Shaping a nanobody against a DUF1573 protein

The target is a DUF1573 domain-containing protein from Bacteroidota, possibly a single domain of it. The binding site consists of proline-rich loops and short stretches of strand.

Target sequence: MTPNSPISTGEGDAPVTPVGPTTNMTFDEMTFDFGTVNDGEKVRHAYKFKNTGNEPLIISNATGSCGCTVPQWPQDPIAPGATGEIMVEFDSKNKPGRQTKTVTITANTNPVTTRLTITGEVAGGAAVQ

Starting nanobody: QVQLVESGGGVVQAGGSLRLSCAASGSDVYIYRMAWYRQAPGNVRRLVAAIIVFDGRPNYEDSVRGRFTISRDNAENTVSLQMNSLKPEDTAIYYCNVRYLDLSTGKAKESWGQGTQVTVSS

In silico complex, binder last:
């Protein structure tokens, strides 16, 4: 979708220019390798970050690259110097082999998007038990 | 510390439309979320729609998705709710809500409007 004029709905992939002040969100690690898990296991990982800028950090959205990858993020502003985390759950059910999934975070940062990666091997096949 | 002025409520027939408006003002505040809630008689107040200020990203209750549109005017710090295809079950008092940081204390706070009645007749 390619809108011809800016709108404030936030419903598409349209570029976003943040309104108001921006800050910086610095992650300890942006890629988590879960190693090897069995088909059907759920993988949970917390991506820890710090607001390293001088303005409040607002996270408006976080979206997994598939329905199998579900993020949770803080709803309140994160003060300058304060920390937070993005909790990501990956459901490996029916996904054997090498898996690489992303979470795209939208925040009042420059650029407005930040991508996290969860990756690893899902062992096995159809175990009928 | 944030003052809210709501307008746009009223009585309308089913299938009709209304547009609610809410203007926010205050000093030493950073408004980061603006929202509409509603409360039908005998029920708790529930979120209808919210919008994040810095990117305009909306969120809707399932029952209004596709019928209601929340929008914000950045220049005037005003949030609106366009309500189309109204149904009798949309009858409620609608409340404007803002979430903000008090810049003097660094604390997150909320303000509520006084509410505006929307009545949808069958």
């Amino acid at each position: 979708m390619t809108p011809n004029s800016p709108i404030s709905t936030g419903e598409g992939d349209a570029p976003v220019t943040p309104v108001g002040p921006t800050t910086n969100m610095t992650f300890d690690e942006m890629t988590f390798d879960f190693g090897t898990v069995n088909d059907g296991e759920k993988v949970r990982h917390a991506y820890k970050f710090k607001n390293t800028g001088n303005e409040p950090l607002i996270i408006s959205n976080a979206t997994g690259s598939c329905g199998c990858t579900v993020p949770q993020w803080p709803q309140d502003p994160i003060a300058p110097g304060a920390t937070g985390e993005i909790m990501v759950e990956f459901d490996s059910k029916n996904k054997p082999g090498r898996q690489t999934k992303t979470v795209t975070i939208t925040a009042n940062t420059n650029p407005v998007t930040t991508r996290l990666t969860i990756t690893g091997e899902v062992a096995g096949g159809a175990a009928v038990q | 510390q944030v003052q809210l002025v709501e307008s746009g409520g009223g009585v309308v027939q089913a299938g009709g439309s209304l547009r609610l408006s809410c203007a926010a003002s205050g000093s030493d505040v950073y408004i980061y979320r603006m929202a509409w809630y509603r409360q039908a008689p005998g029920n708790v107040r529930r979120l209808v729609a919210a919008i994040i200020v810095f990117d305009g990203r909306p969120n809707y209750e399932d029952s209004v998705r596709g019928r209601f549109t929340i929008s914000r005017d950045n220049a005037e710090n005003t949030v609106s709710l366009q309500m189309n295809s109204l149904k009798p079950e949309d009858t409620a008092i609608y409340y404007c809500n803002v979430r903000y940081l008090d810049l003097s204390t660094g604390k997150a706070k909320e303000s509520w409007g006084q509410g505006t009645q929307v009545t949808v007749s069958s």

All structures here are generated by computer, and their effects on binding are predicted rather than measured. Numbering runs sequentially along each chain, not by an antibody scheme. Each trial changes binder residues in the incumbent, the best design so far.

1. Asp55, in the binder's CDR2 loop, hydrogen-bonds to target Ser60. Would Asp55 to Thr be expected to raise or lower binding? Lower it sharply. No reliable bound arrangement emerges, perhaps because the branched, neutral threonine cannot reproduce the carboxylate's hydrogen bond.

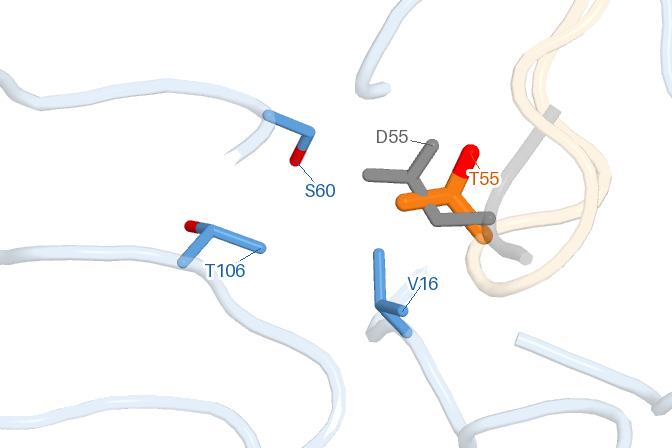
Asp55 to Thr, with the old side chain gray, the new one orange, and target Val16, Ser60 and Thr106 blue. These views use one predicted model apiece and draw its polar contacts as dashes; the text goes by what most predictions agree on, which may be fewer bonds.

2. Leu103 in CDR3 has no consistent target partner. Is predicted binding weaker or stronger with Leu103 to Arg? Stronger, and this becomes the incumbent. Arg103 forms a salt bridge with target Glu55, so the gain probably comes from a long, positive side chain reaching a negative one.

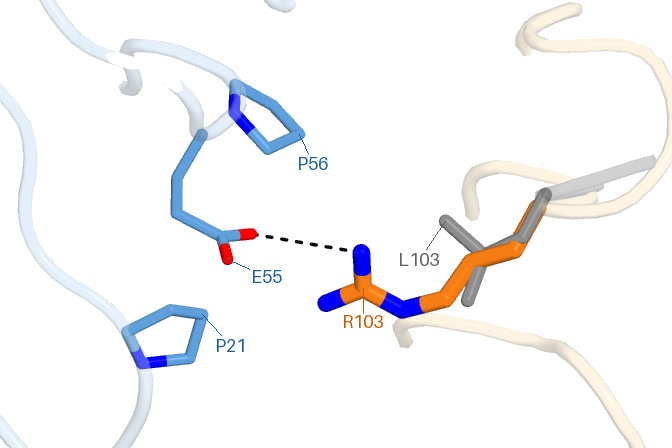
Leu103 to Arg, beside target Pro21, Glu55 and Pro56.

3. Phe54 in CDR2 nestles among target Pro18, Ile58, Ser60, Thr106, Ala107 and Asn108, and shares a backbone hydrogen bond with target Val19. Leu101 in CDR3 rests on target Pro56 and Pro77. Which way does predicted affinity move with Phe54 to Leu plus Leu101 to Ile? Steeply downward. The binder finds no convincing placement. Both changes keep hydrophobic character, which suggests a problem of shape, but neither can be blamed alone.

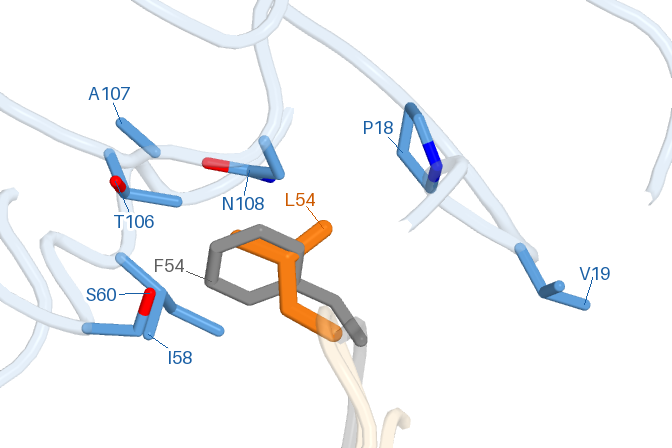
Phe54 to Leu, among target Pro18, Val19, Ile58, Ser60 and Asn108.

4. Gly106 in CDR3 makes no lasting contact with the target. Is Gly106 to Asn favourable or unfavourable for modelled binding? Neither; it looks neutral, and the incumbent stays. Asparagine also finds no regular partner, which probably explains the result.

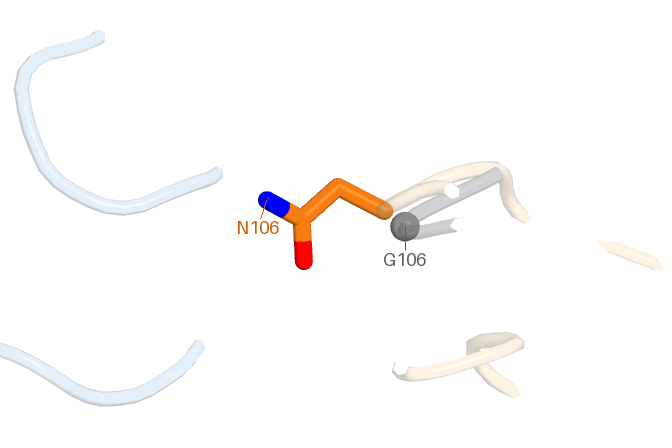
Gly106 to Asn, with no target residue near enough to draw.

5. Ile52 in CDR2 lies against target Ser60. Does the Ile52 to Leu variant retain less predicted affinity than the incumbent? Yes, far less. Its position on the target becomes uncertain. The two residues are the same size, so isoleucine's branching near the backbone may matter for fit or loop shape.

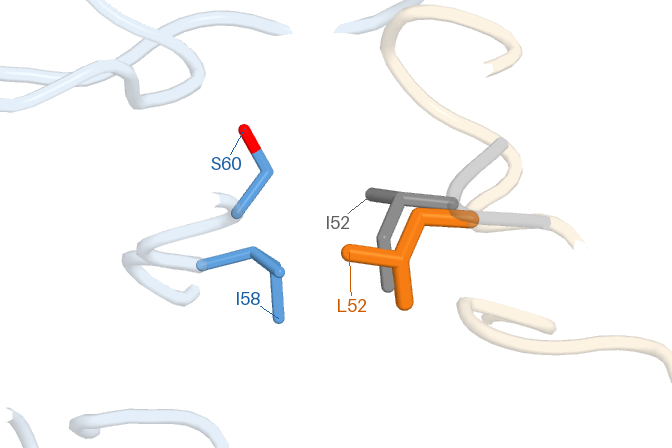
Ile52 to Leu, near target Ile58 and Ser60.

6. Binder Leu101 touches target Pro56 and Pro77. Would Leu101 to Met be expected to raise or lower binding? Raise it, and the change is carried forward. Met101 keeps both prolines and adds target Ala79. Elsewhere, binder Tyr30 gains hydrogen bonds to target Asn108 and the backbone of target Pro21, while binder Ala108 meets target Pro77. The longer, flexible methionine plausibly lets the surfaces settle closer together.

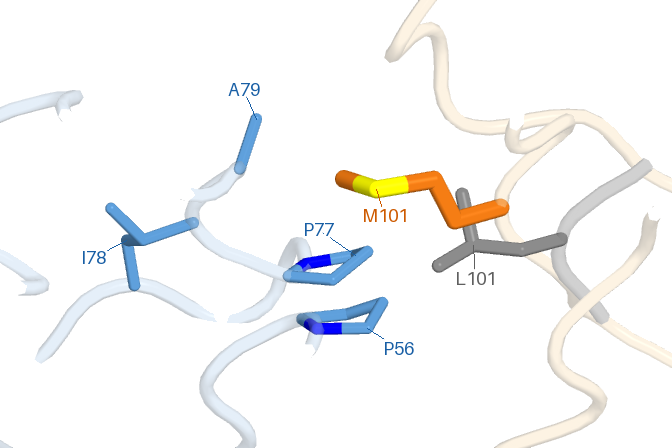
Leu101 to Met, with target Pro56, Pro77, Ile78 and Ala79.

7. Binder Phe54 now sits against target Ile58, Ser60, Thr106, Ala107 and Asn108, still hydrogen-bonded to target Val19. Is computed binding weaker or stronger with Phe54 to Tyr? Much weaker. No trustworthy complex results. Tyrosine adds only a hydroxyl, so the pocket may lack the room or a polar partner for it.

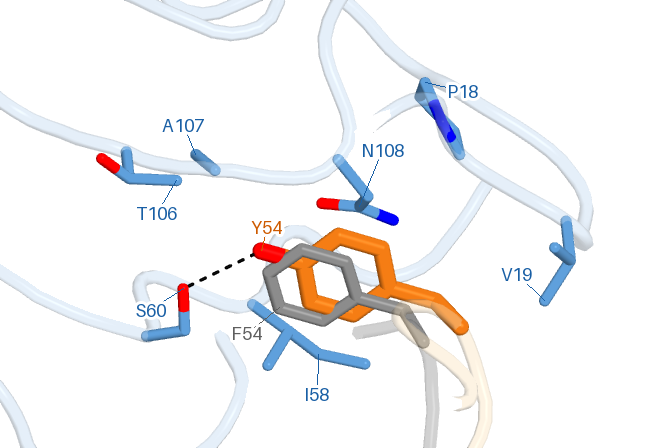
Phe54 to Tyr, among target Val19, Ile58, Ser60, Thr106 and Asn108.

8. Arg57 in CDR2 leans on target Ser60 and Asn61, while binder Arg103 pairs with target Glu55. Which way does predicted affinity move with Arg57 to Thr plus Arg103 to Leu? Downward. Thr57 only grazes target Ser60, and Leu103 rests on target Pro56 without a salt bridge. The binder shifts, and its Tyr30 loses the hydrogen bond to target Pro21. Either change could contribute.

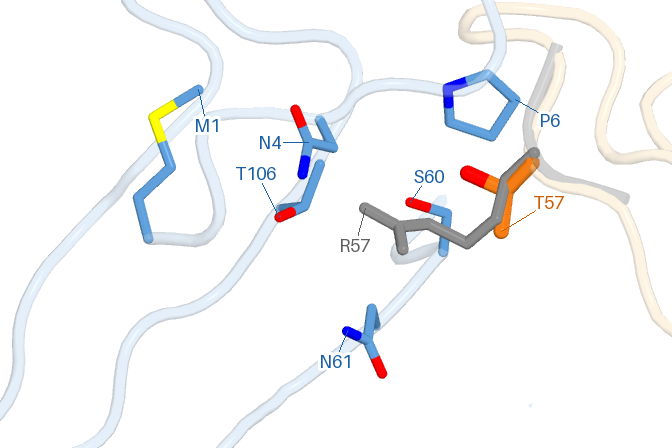
Arg57 to Thr, near target Ser60, Asn61 and Thr106.

9. Is Arg103 to Leu alone, replacing the partner of target Glu55, favourable or unfavourable for predicted binding? Unfavourable. Leu103 just brushes target Pro56, the binder shifts, and its Tyr30 loses both its hydrogen bond and its packing with target Pro21. The salt bridge seems to help position the whole binder, and its loss could suffice to explain the previous trial.

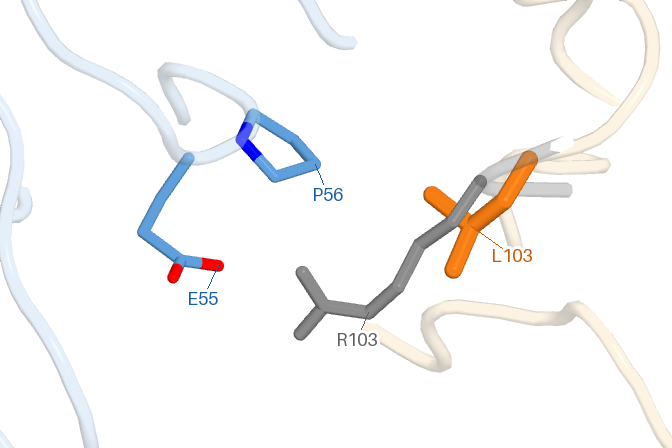
Arg103 to Leu, beside target Glu55 and Pro56.

10. Binder Phe54 occupies the pocket by target Ile58 and Thr106. Does the Phe54 to His variant retain less computed affinity? Yes, far less. Histidine keeps the backbone bond to target Val19 and adds a hydrogen bond to target Ser60, but loses target Thr106, while binder Arg57 leaves target Asn61. A new hydrogen bond apparently cannot make up for a smaller, more polar ring.

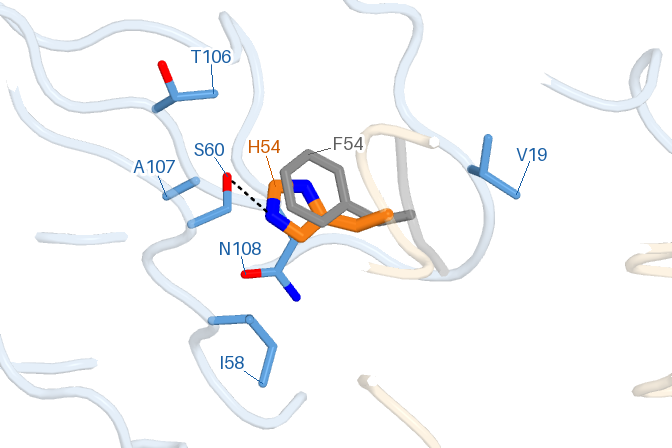
Phe54 to His, with the old binder laid onto the new pose, among target Val19, Ile58, Ser60 and Thr106.

11. Would Phe54 to Met, replacing the ring in that same pocket, be expected to raise or lower binding? Lower it greatly. Methionine keeps the backbone bond and most neighbours but trades target Thr106 for Pro18, and binder Ile52 loses target Ser60. Taken with the other replacements, this suggests that the pocket prefers a flat, nonpolar ring of phenylalanine's size.

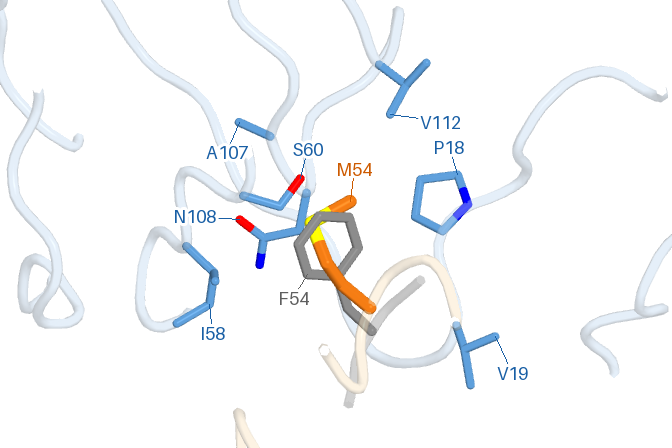
Phe54 to Met, among target Pro18, Val19, Ile58, Ser60 and Asn108.

12. Asn59 in CDR2 has no persistent target contact. Is predicted binding weaker or stronger with Asn59 to Gln? Neither, so the incumbent stands. The longer amide engages nothing consistently either, and presumably has little to gain or lose.

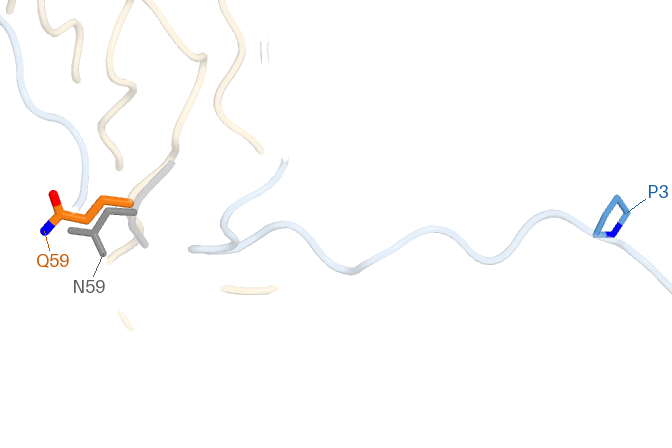
Asn59 to Gln, near target Pro3.

13. Pro58 in CDR2 has no regular target partner, and binder Gly106 now grazes target Ala79. Which way does modelled affinity move with Pro58 to Thr plus Gly106 to Asn? Upward, and both changes join the incumbent. Asn106 fits against target Ala79, while Thr58 remains without a partner. The added packing may help, or removing proline may relax CDR2. Asn106 alone looks neutral in trial 4, but that design lacks Met101, so the credit cannot be assigned.

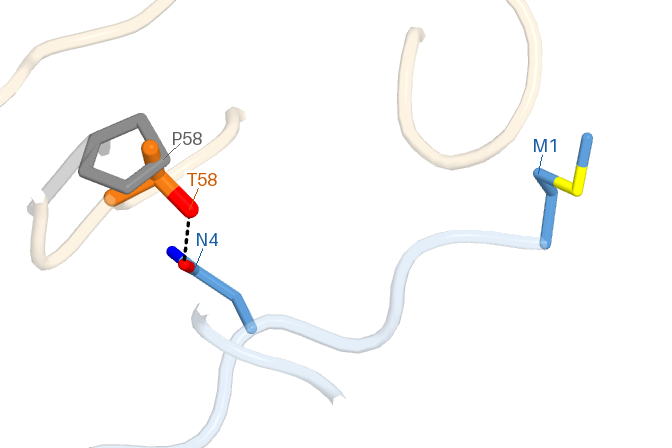
Pro58 to Thr, near target Met1 and Asn4.

14. Binder Asn106 rests against target Ala79. Is Asn106 to Leu favourable or unfavourable for predicted binding? Neither, and Asn106 stays. Leucine makes the same contact, suggesting that the amide itself is dispensable.

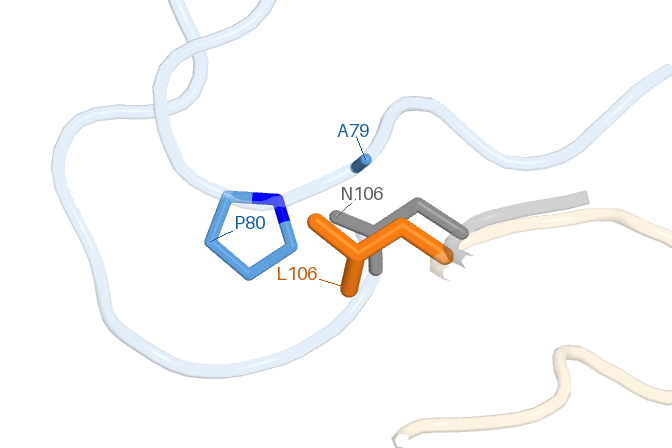
Asn106 to Leu, beside target Ala79 and Pro80.

15. Tyr30 in CDR1 lies against target Pro21, Pro56 and Ile58, hydrogen-bonding to the target's Asn108 and Pro21 backbone. Binder Arg57 touches target Ser60 and Asn61. Does a variant with Tyr30 to Asn and Arg57 to Ser retain less predicted affinity? Yes, far less. Asn30 only skims target Pro21 and Pro56, and Ser57 scarcely reaches target Ser60. The binder shifts, and its Asn106 loses target Ala79. The shorter side chains probably leave gaps, though their separate costs are unknown.

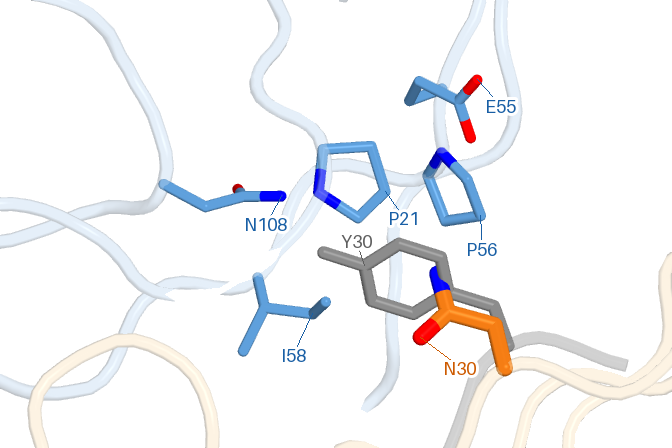
Tyr30 to Asn, among target Pro21, Pro56, Ile58 and Asn108.

The best design overall comes from trial 13 and carries Pro58 to Thr, Leu101 to Met, Leu103 to Arg and Gly106 to Asn. It is predicted to bind far better than the starting nanobody, with a confidently modelled interface.

Final sequence: QVQLVESGGGVVQAGGSLRLSCAASGSDVYIYRMAWYRQAPGNVRRLVAAIIVFDGRTNYEDSVRGRFTISRDNAENTVSLQMNSLKPEDTAIYYCNVRYMDRSTNKAKESWGQGTQVTVSS

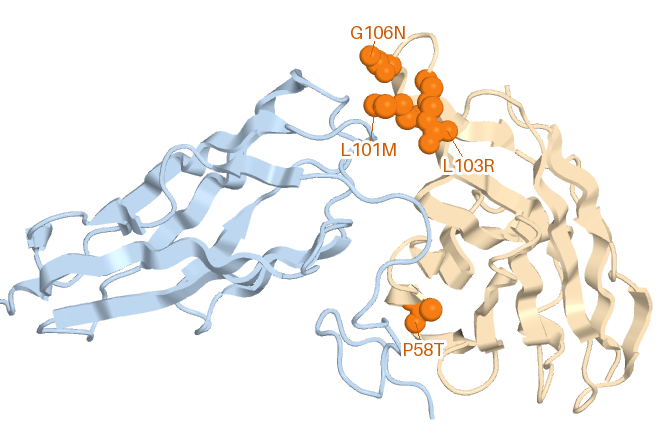
The final complex, with the target pale blue, the binder pale orange and the side chains that differ from the start as orange spheres.

What does this target want from a binder? The predictions favour a closely fitted CDR2, with phenylalanine at 54 in the pocket by target Ile58, and Ile52 and Asp55 against target Ser60. In CDR3 they favour flexible, nonpolar methionine at 101 over the target's prolines and positive arginine at 103 opposite target Glu55. They also support keeping the binder's aromatic Tyr30 and long Arg57, although neither is changed alone. Binder position 59 accepts asparagine or glutamine, and 106 accepts asparagine or leucine alongside Thr58. The predictions argue against giving up the salt bridge, and against even conservative-looking swaps at binder positions 52, 54 and 55.